Student: What is the target, and where does the binder sit?

Tutor: It is a protein annotated as a diguanylate cyclase, from unclassified bacteria, and possibly just one domain of it. A helical minibinder lies across a site formed by short helical stretches and histidine-rich loops.

Student: The target sequence is: MRICVPTSTDAGLTAPLHGHFGSAPFFTLVDEDGGNLKVIPNQHDHSQHGMCSPLSRLEGEEFDAVVVAGMGRRARQAILASGAKILLATGPTIQANLDALKAGTLNEMPGDHACEGHH

The starting binder is: SKSEDELAAEAKRLMREMAKGMKSPKHRKDMRNLAQMVDFAETEEEAKEVKSYAEMVTEADGNKALAKQLKILLRLMEEFAKAVKANQ

Modelled complex:
């Protein structure tokens, strides 16, 4: 399994998770064994690359799931439509969540629950 | 009243329509990408950032035929930002 994680830094396995997917400074991609780590900057640069959505920045990248501390309904729908699963983070770093993934303690977020806070 | 999701959908539709009217292929692509970013705006500040970039792209394109649509979009994005804040 390969995961995509919104991170506050480019530090790799020790990088802290960023709380909002769309505003994350980086996306860190990594295999569940900690291998093939890749960091993608998520900064808006209208002078050179134009404006990119998170999904446009991740275009061409392969991953099976995103790991997030939380995600709003519109963002969840967009991620699920791209074909990825959404897992709820249980720890503050990539390494902590890889350990939880190995232990089978990361839960999948239900994709068909559109209203947060009403259920 | 209009929900956060209704406002998001209206904003995205208008942004995609405006993109079709832009002179520059780069600005058309930028505006379509900004429409996708509406789905990832989870705070008032993030919503206002998308609004600001959409204004900058429209002004940079320079197609004066879009001026009325830009005014409507900016009002709609302000309403969206308020709805996002109210649901935090």
């Amino acid at each position: 399994m390969r995961i995509c994680v919104p991170t506050s830094t480019d530090a790799g396995l020790t990088a802290p998770l960023h709380g909002h997917f769309g505003s994350a400074p980086f996306f860190t991609l990594v295999d569940e064994d900690g291998g093939n780590l890749k960091v993608i900057p998520n900064q808006h640069d209208h002078s050179q690359h134009g404006m990119c959505s998170p999904l446009s920045r991740l275009e061409g990248e392969e991953f099976d799931a995103v790991v997030v501390a939380g995600m709003g309904r519109r963002a969840r729908q967009a991620i699920l439509a791209s074909g990825a699963k959404i897992l709820l983070a249980t720890g503050p770093t990539i390494q902590a969540n890889l350990d939880a993934l190995k232990a089978g303690t990361l839960n999948e977020m239900p994709g068909d629950h559109a209203c947060e806070g009403h259920h | 009243s209009k929900s956060e999701d209704e406002l998001a959908a209206e904003a995205k539709r208008l942004m995609r329509e405006m993109a079709k009217g832009m002179k520059s292929p780069k600005h058309r692509k930028d505006m379509r990408n900004l429409a996708q970013m509406v789905d990832f705006a989870e705070t008032e500040e993030e919503a206002k950032e998308v609004k600001s970039y959409a204004e900058m792209v429209t002004e940079a394109d320079g197609n004066k035929a879009l001026a009325k649509q830009l005014k409507i979009l900016l009002r709609l994005m302000e309403e969206f930002a308020k709805a996002v804040k109210a649901n935090q």

How should I read the results?

Tutor: All structures and outcomes here are computed, with no experimental check. Each variant is made from the running best and compared with it.

Student: What happens with N to D at position 33 and Q to E at position 36?

Tutor: Predicted binding is improved, and both swaps carry forward. In the binder's second helix, N33 hydrogen-bonds to the backbone of target M51, whereas D33 bonds to target S56. E36 keeps the glutamine's hydrogen bond to target S53. Carboxylates are good partners for serine hydroxyls, which may explain the pair's gain.

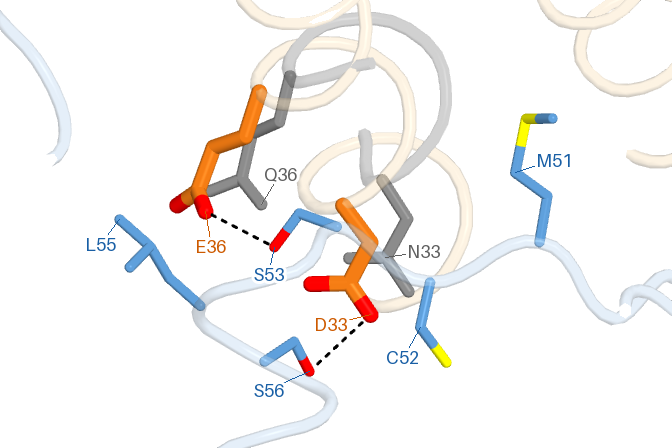
N to D at position 33 and Q to E at position 36 near target M51, S53 and S56, with old side chains gray, new ones orange and target residues blue. Dashes in these pictures mark polar contacts in a single prediction; the description keeps to bonds found in a majority of the models.

Student: And T to D at position 43 with Y to M at position 53?

Tutor: This variant is predicted to bind better and becomes the running best. In a binder loop, D43 rests against target H20, which threonine only grazes. In the third helix, tyrosine lies against target H49, G50 and M51, while methionine meets H44 and M51. A flexible hydrophobic chain may fit better there, but either swap could be responsible.

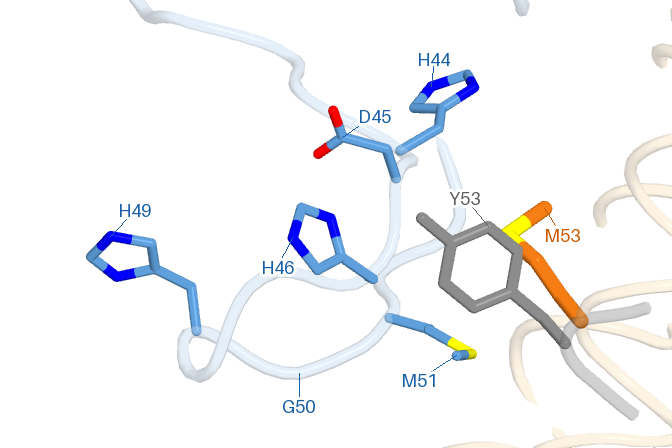
Y to M at position 53, with target H44, H49, G50 and M51.

Student: What about D to P at position 5 and E to V at position 42?

Tutor: The pair is predicted to be severely damaging, leaving no reliable bound arrangement. Binder D5, in the first helix, forms salt bridges with target R73 and R74. Binder loop residue E42 touches target H20 and hydrogen-bonds to the backbone of G72. Both carboxylates go, and proline may also disturb the helix.

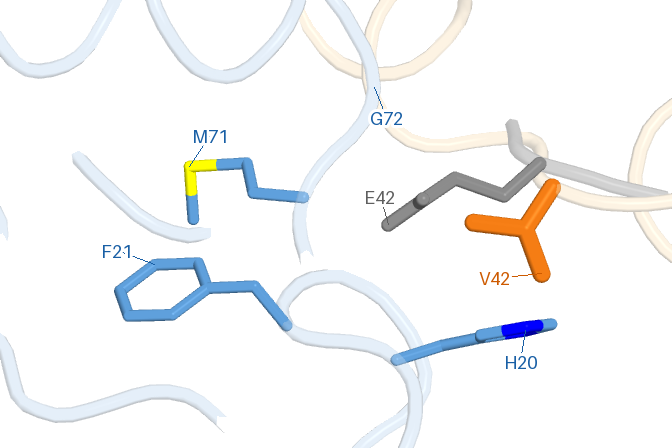
E to V at position 42, overlaid on the earlier pose, near target H20, M71 and G72.

Student: What does R to K at position 13 do?

Tutor: Predicted binding is essentially unchanged, so the running best stays. Neither side chain makes a lasting target contact from this first-helix position, and the charge is conserved.

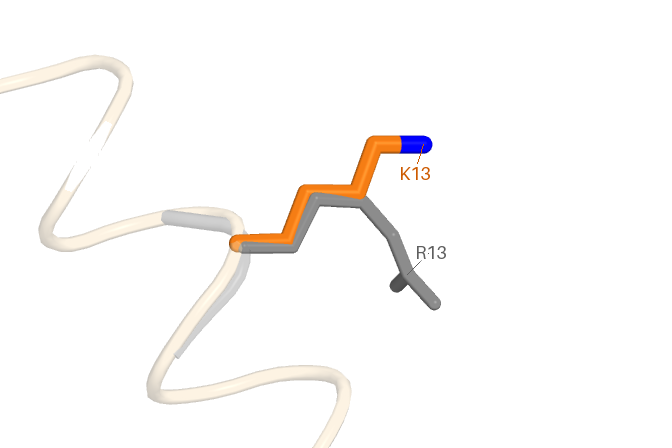
R to K at position 13, with no target residue close enough to show.

Student: How about E to K at position 4 and E to N at position 42?

Tutor: Predicted binding is sharply reduced, and the binder has no dependable placement. Its E4 normally forms a salt bridge with target R74, so lysine may bring repulsion. Asparagine also shortens and neutralizes the side chain that reaches target G72, and the two effects cannot be separated.

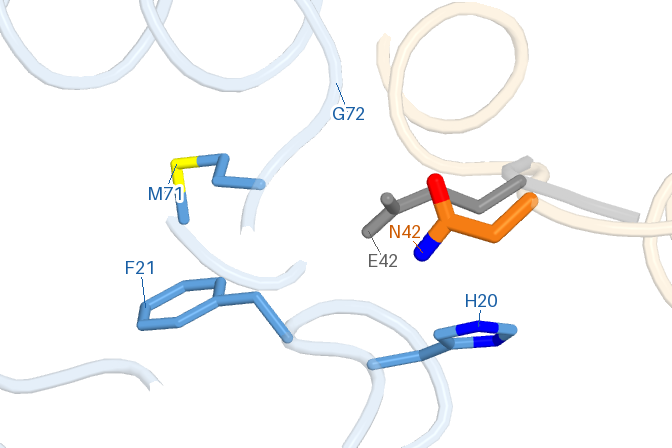
E to N at position 42, overlaid on the earlier pose, near target H20, M71 and G72.

Student: And D to E at position 33 with E to D at position 42?

Tutor: These are predicted to be tolerated, with no real gain, and are not kept. Binder E33 retains the hydrogen bond to target S56 and adds bonds to S53, while binder D42 loses the bond to target G72. A gain may offset a loss, or keeping both charges may be enough.

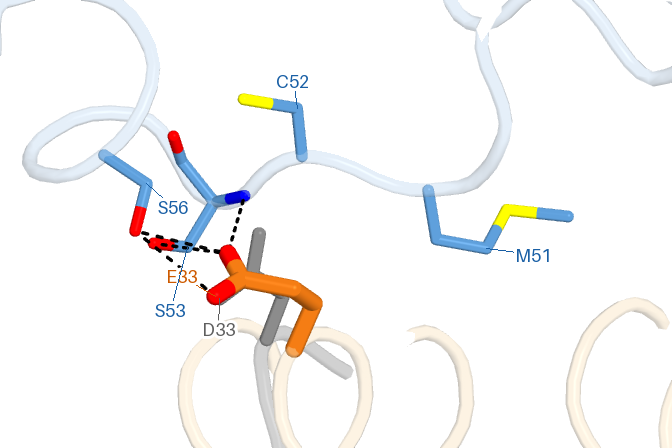
D to E at position 33, beside target M51, C52, S53 and S56.

Student: What comes of G to S at position 21?

Tutor: The variant is predicted to bind about as well, and the running best stands. Neither residue engages the target consistently from this spot in the first helix. Binder M37 loses contact with target H44, at no evident cost.

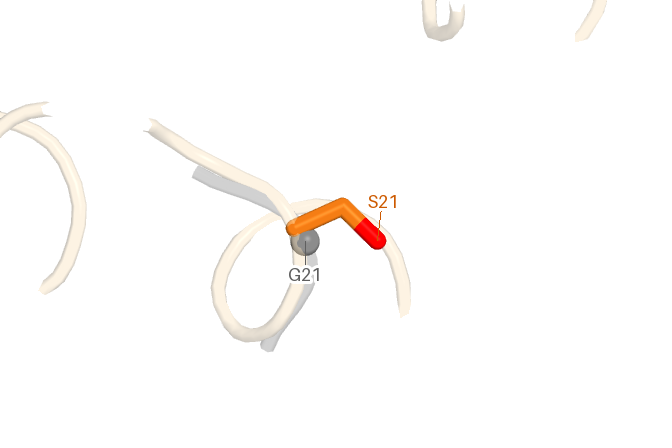
G to S at position 21, with no target residue in range.

Student: And E to S at position 17?

Tutor: Predicted binding is about the same, so the swap is left behind. This first-helix glutamate has no regular target partner, nor does serine, which suggests its charge matters little.

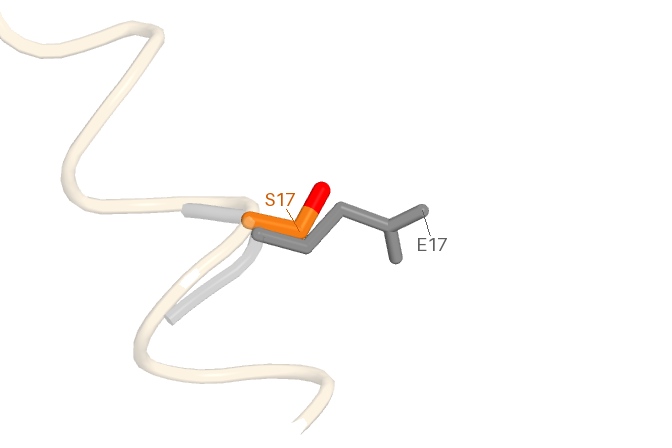
E to S at position 17, with no target residue nearby.

Student: What about D to Y at position 5 with E to D at position 42?

Tutor: This variant is predicted to bind far worse. Binder Y5 still touches target R73 and R74 but cannot form salt bridges, and binder D39 loses its own bridge to R74. Binder D42 again lacks the bond to target G72. Since D42 is tolerated alongside E33, losing the charge at position 5 is the likelier cause.

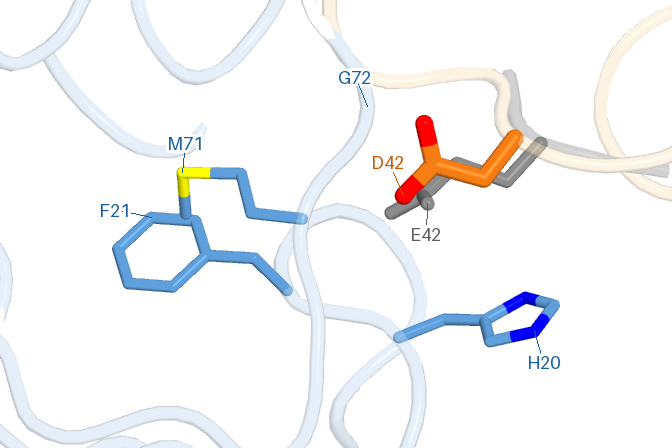
E to D at position 42, near target H20, M71 and G72.

Student: How do D to N at position 33 and V to I at position 50 fare?

Tutor: Predicted binding is reduced. Binder N33 gives up the hydrogen bond to target S56 and returns to the backbone of M51. Position 50, in the third helix, has no stable target contact either way, so I suspect the lost carboxylate, though isoleucine could affect the binder's own packing.

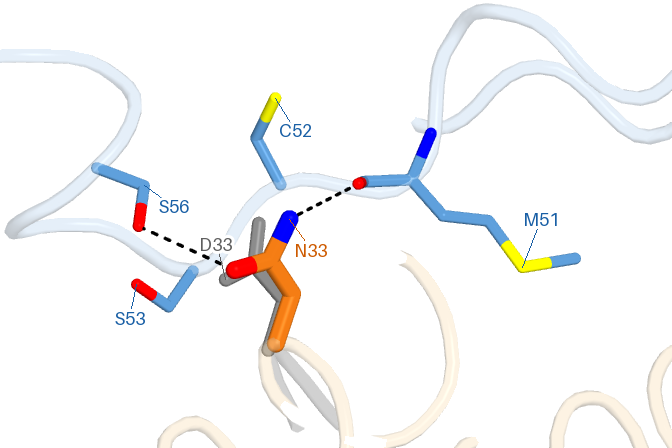
D to N at position 33, beside target M51, C52, S53 and S56.

Student: And E to N at position 42 with E to K at position 49?

Tutor: Together they are predicted to be highly damaging. Binder N42 still touches target H20 but misses the bond to G72. Position 49, in the third helix, only skims target H44 before and after. D42 also misses that bond and can be tolerated, so the cause may be lost negative charge at either position.

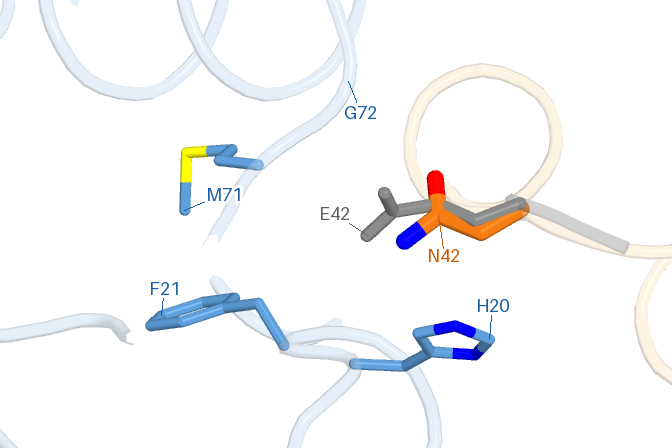
E to N at position 42, beside target H20, M71 and G72.

Student: What about D to K at both positions 30 and 33?

Tutor: The binder is predicted to bind worse. In its second helix, D30 lies against target M51, whereas K30 just brushes H49. K33 touches target S56 without the hydrogen bond. This fits a preference for an acid at position 33, although position 30 may share the blame.

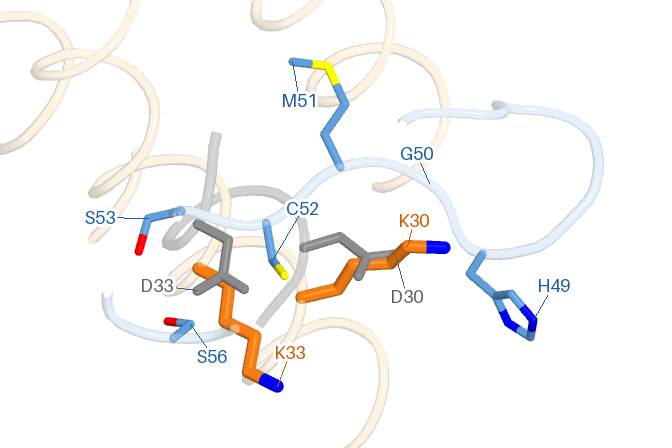
D to K at positions 30 and 33, near target H49, M51, S53 and S56.

Student: And E to R at position 4 with L to F at position 34?

Tutor: Predicted binding is greatly reduced, with no trustworthy docking. A positive charge again replaces binder E4, the partner of target R74. Binder L34, in the second helix, makes only glancing contact with target M51, and a bulky ring might crowd that spot. Either swap could be the cause.

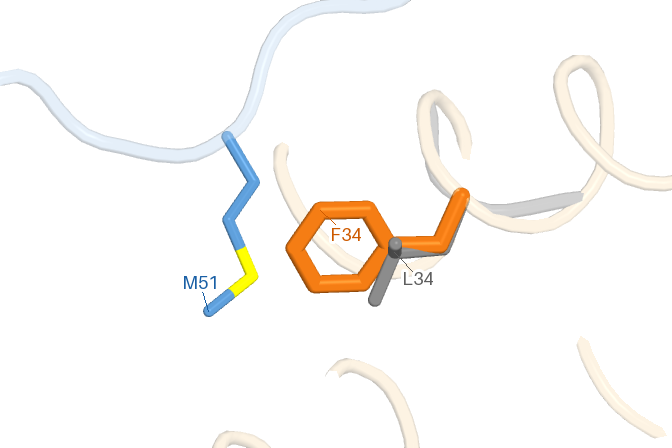
L to F at position 34, overlaid on the earlier pose, beside target M51.

Student: How about S to K at position 52 and T to I at position 58?

Tutor: Both are predicted to be tolerated, but the running best remains. In the third helix, K52 reaches target H46, where serine has no lasting contact, and position 58 stays without a partner. An extra contact evidently need not help.

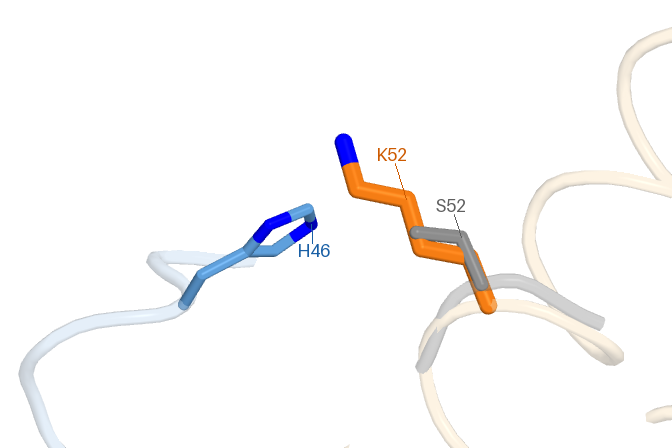
S to K at position 52, beside target H46.

Student: What happens with E to L at position 36 and F to V at position 40?

Tutor: The result is predicted to bind much worse, with no convincing complex. Binder F40, in the second helix, fills a largely hydrophobic pocket lined by target F21, G22, P54, L55, A75, A78 and I79. Valine probably leaves much of it empty, while leucine cannot make binder E36's hydrogen bond to target S53.

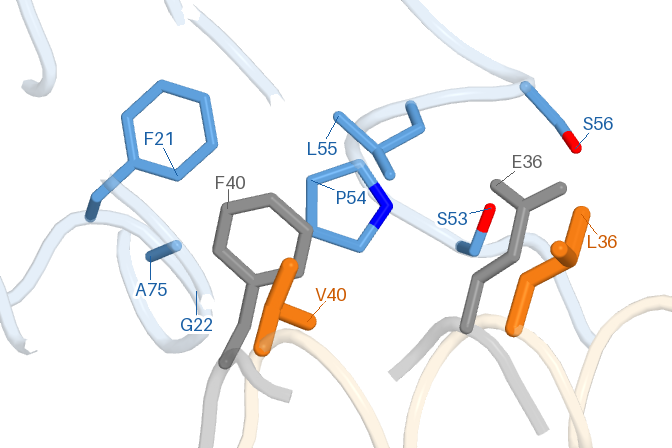
E to L at position 36 and F to V at position 40, near target F21, S53, P54, L55 and A75.

Student: And D to A at position 39 with D to E at position 43?

Tutor: Predicted binding is heavily reduced, and the binder's position becomes uncertain. Its D39, in the second helix, forms a salt bridge with target R74 and a backbone hydrogen bond with A75. Alanine removes the charge, which looks more disruptive than lengthening the acid beside target H20, though neither swap is tried alone.

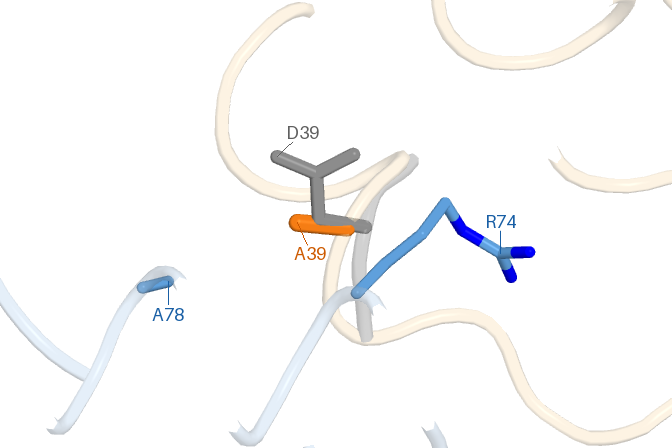
D to A at position 39, near target R74 and A78.

Student: What does L to V at position 34 do?

Tutor: It is predicted to be advantageous and is kept. Valine nestles against target M51, which leucine hardly reaches, and binder K26 gains a hydrogen bond to the backbone of target H49. The shorter side chain may let the helix settle closer.

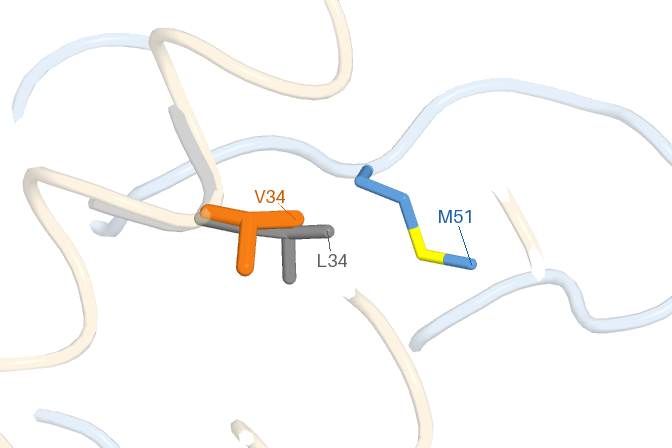
L to V at position 34, beside target M51.

Student: Which design is best overall?

Tutor: This one, carrying D33, V34, E36, D43 and M53. It is predicted to bind far better than the start, with a confidently modelled interface.

Its sequence is: SKSEDELAAEAKRLMREMAKGMKSPKHRKDMRDVAEMVDFAEDEEEAKEVKSMAEMVTEADGNKALAKQLKILLRLMEEFAKAVKANQ

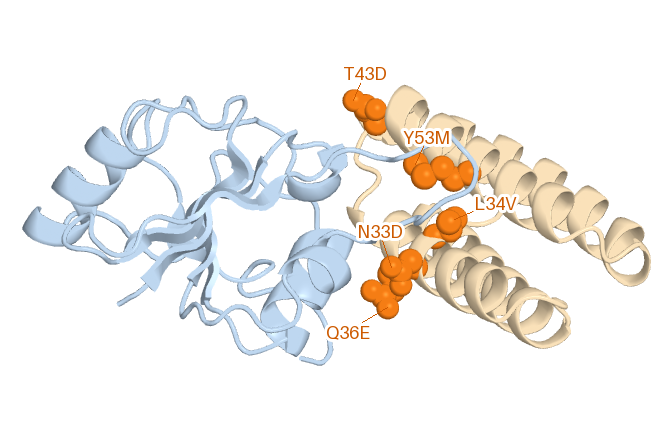
The final complex, with the target pale blue, the binder pale orange and side chains that differ from the start as orange spheres.

Student: So what does this target want from a binder?

Tutor: The predictions favor acids at binder positions 4, 5 and 39 around target R73 and R74, and a large hydrophobic residue, F40, in the pocket between target F21, L55 and I79. They favor acids at binder positions 33 and 36 facing target S53 and S56, and at 42 and 43 beside target H20. Against target M51, they prefer compact V34, with binder M53 alongside.

Most of this rests on paired swaps, and only V34 is an isolated gain. With that caution, the predictions argue against neutralizing or reversing the interface acids, shrinking F40 or adding bulk at position 34.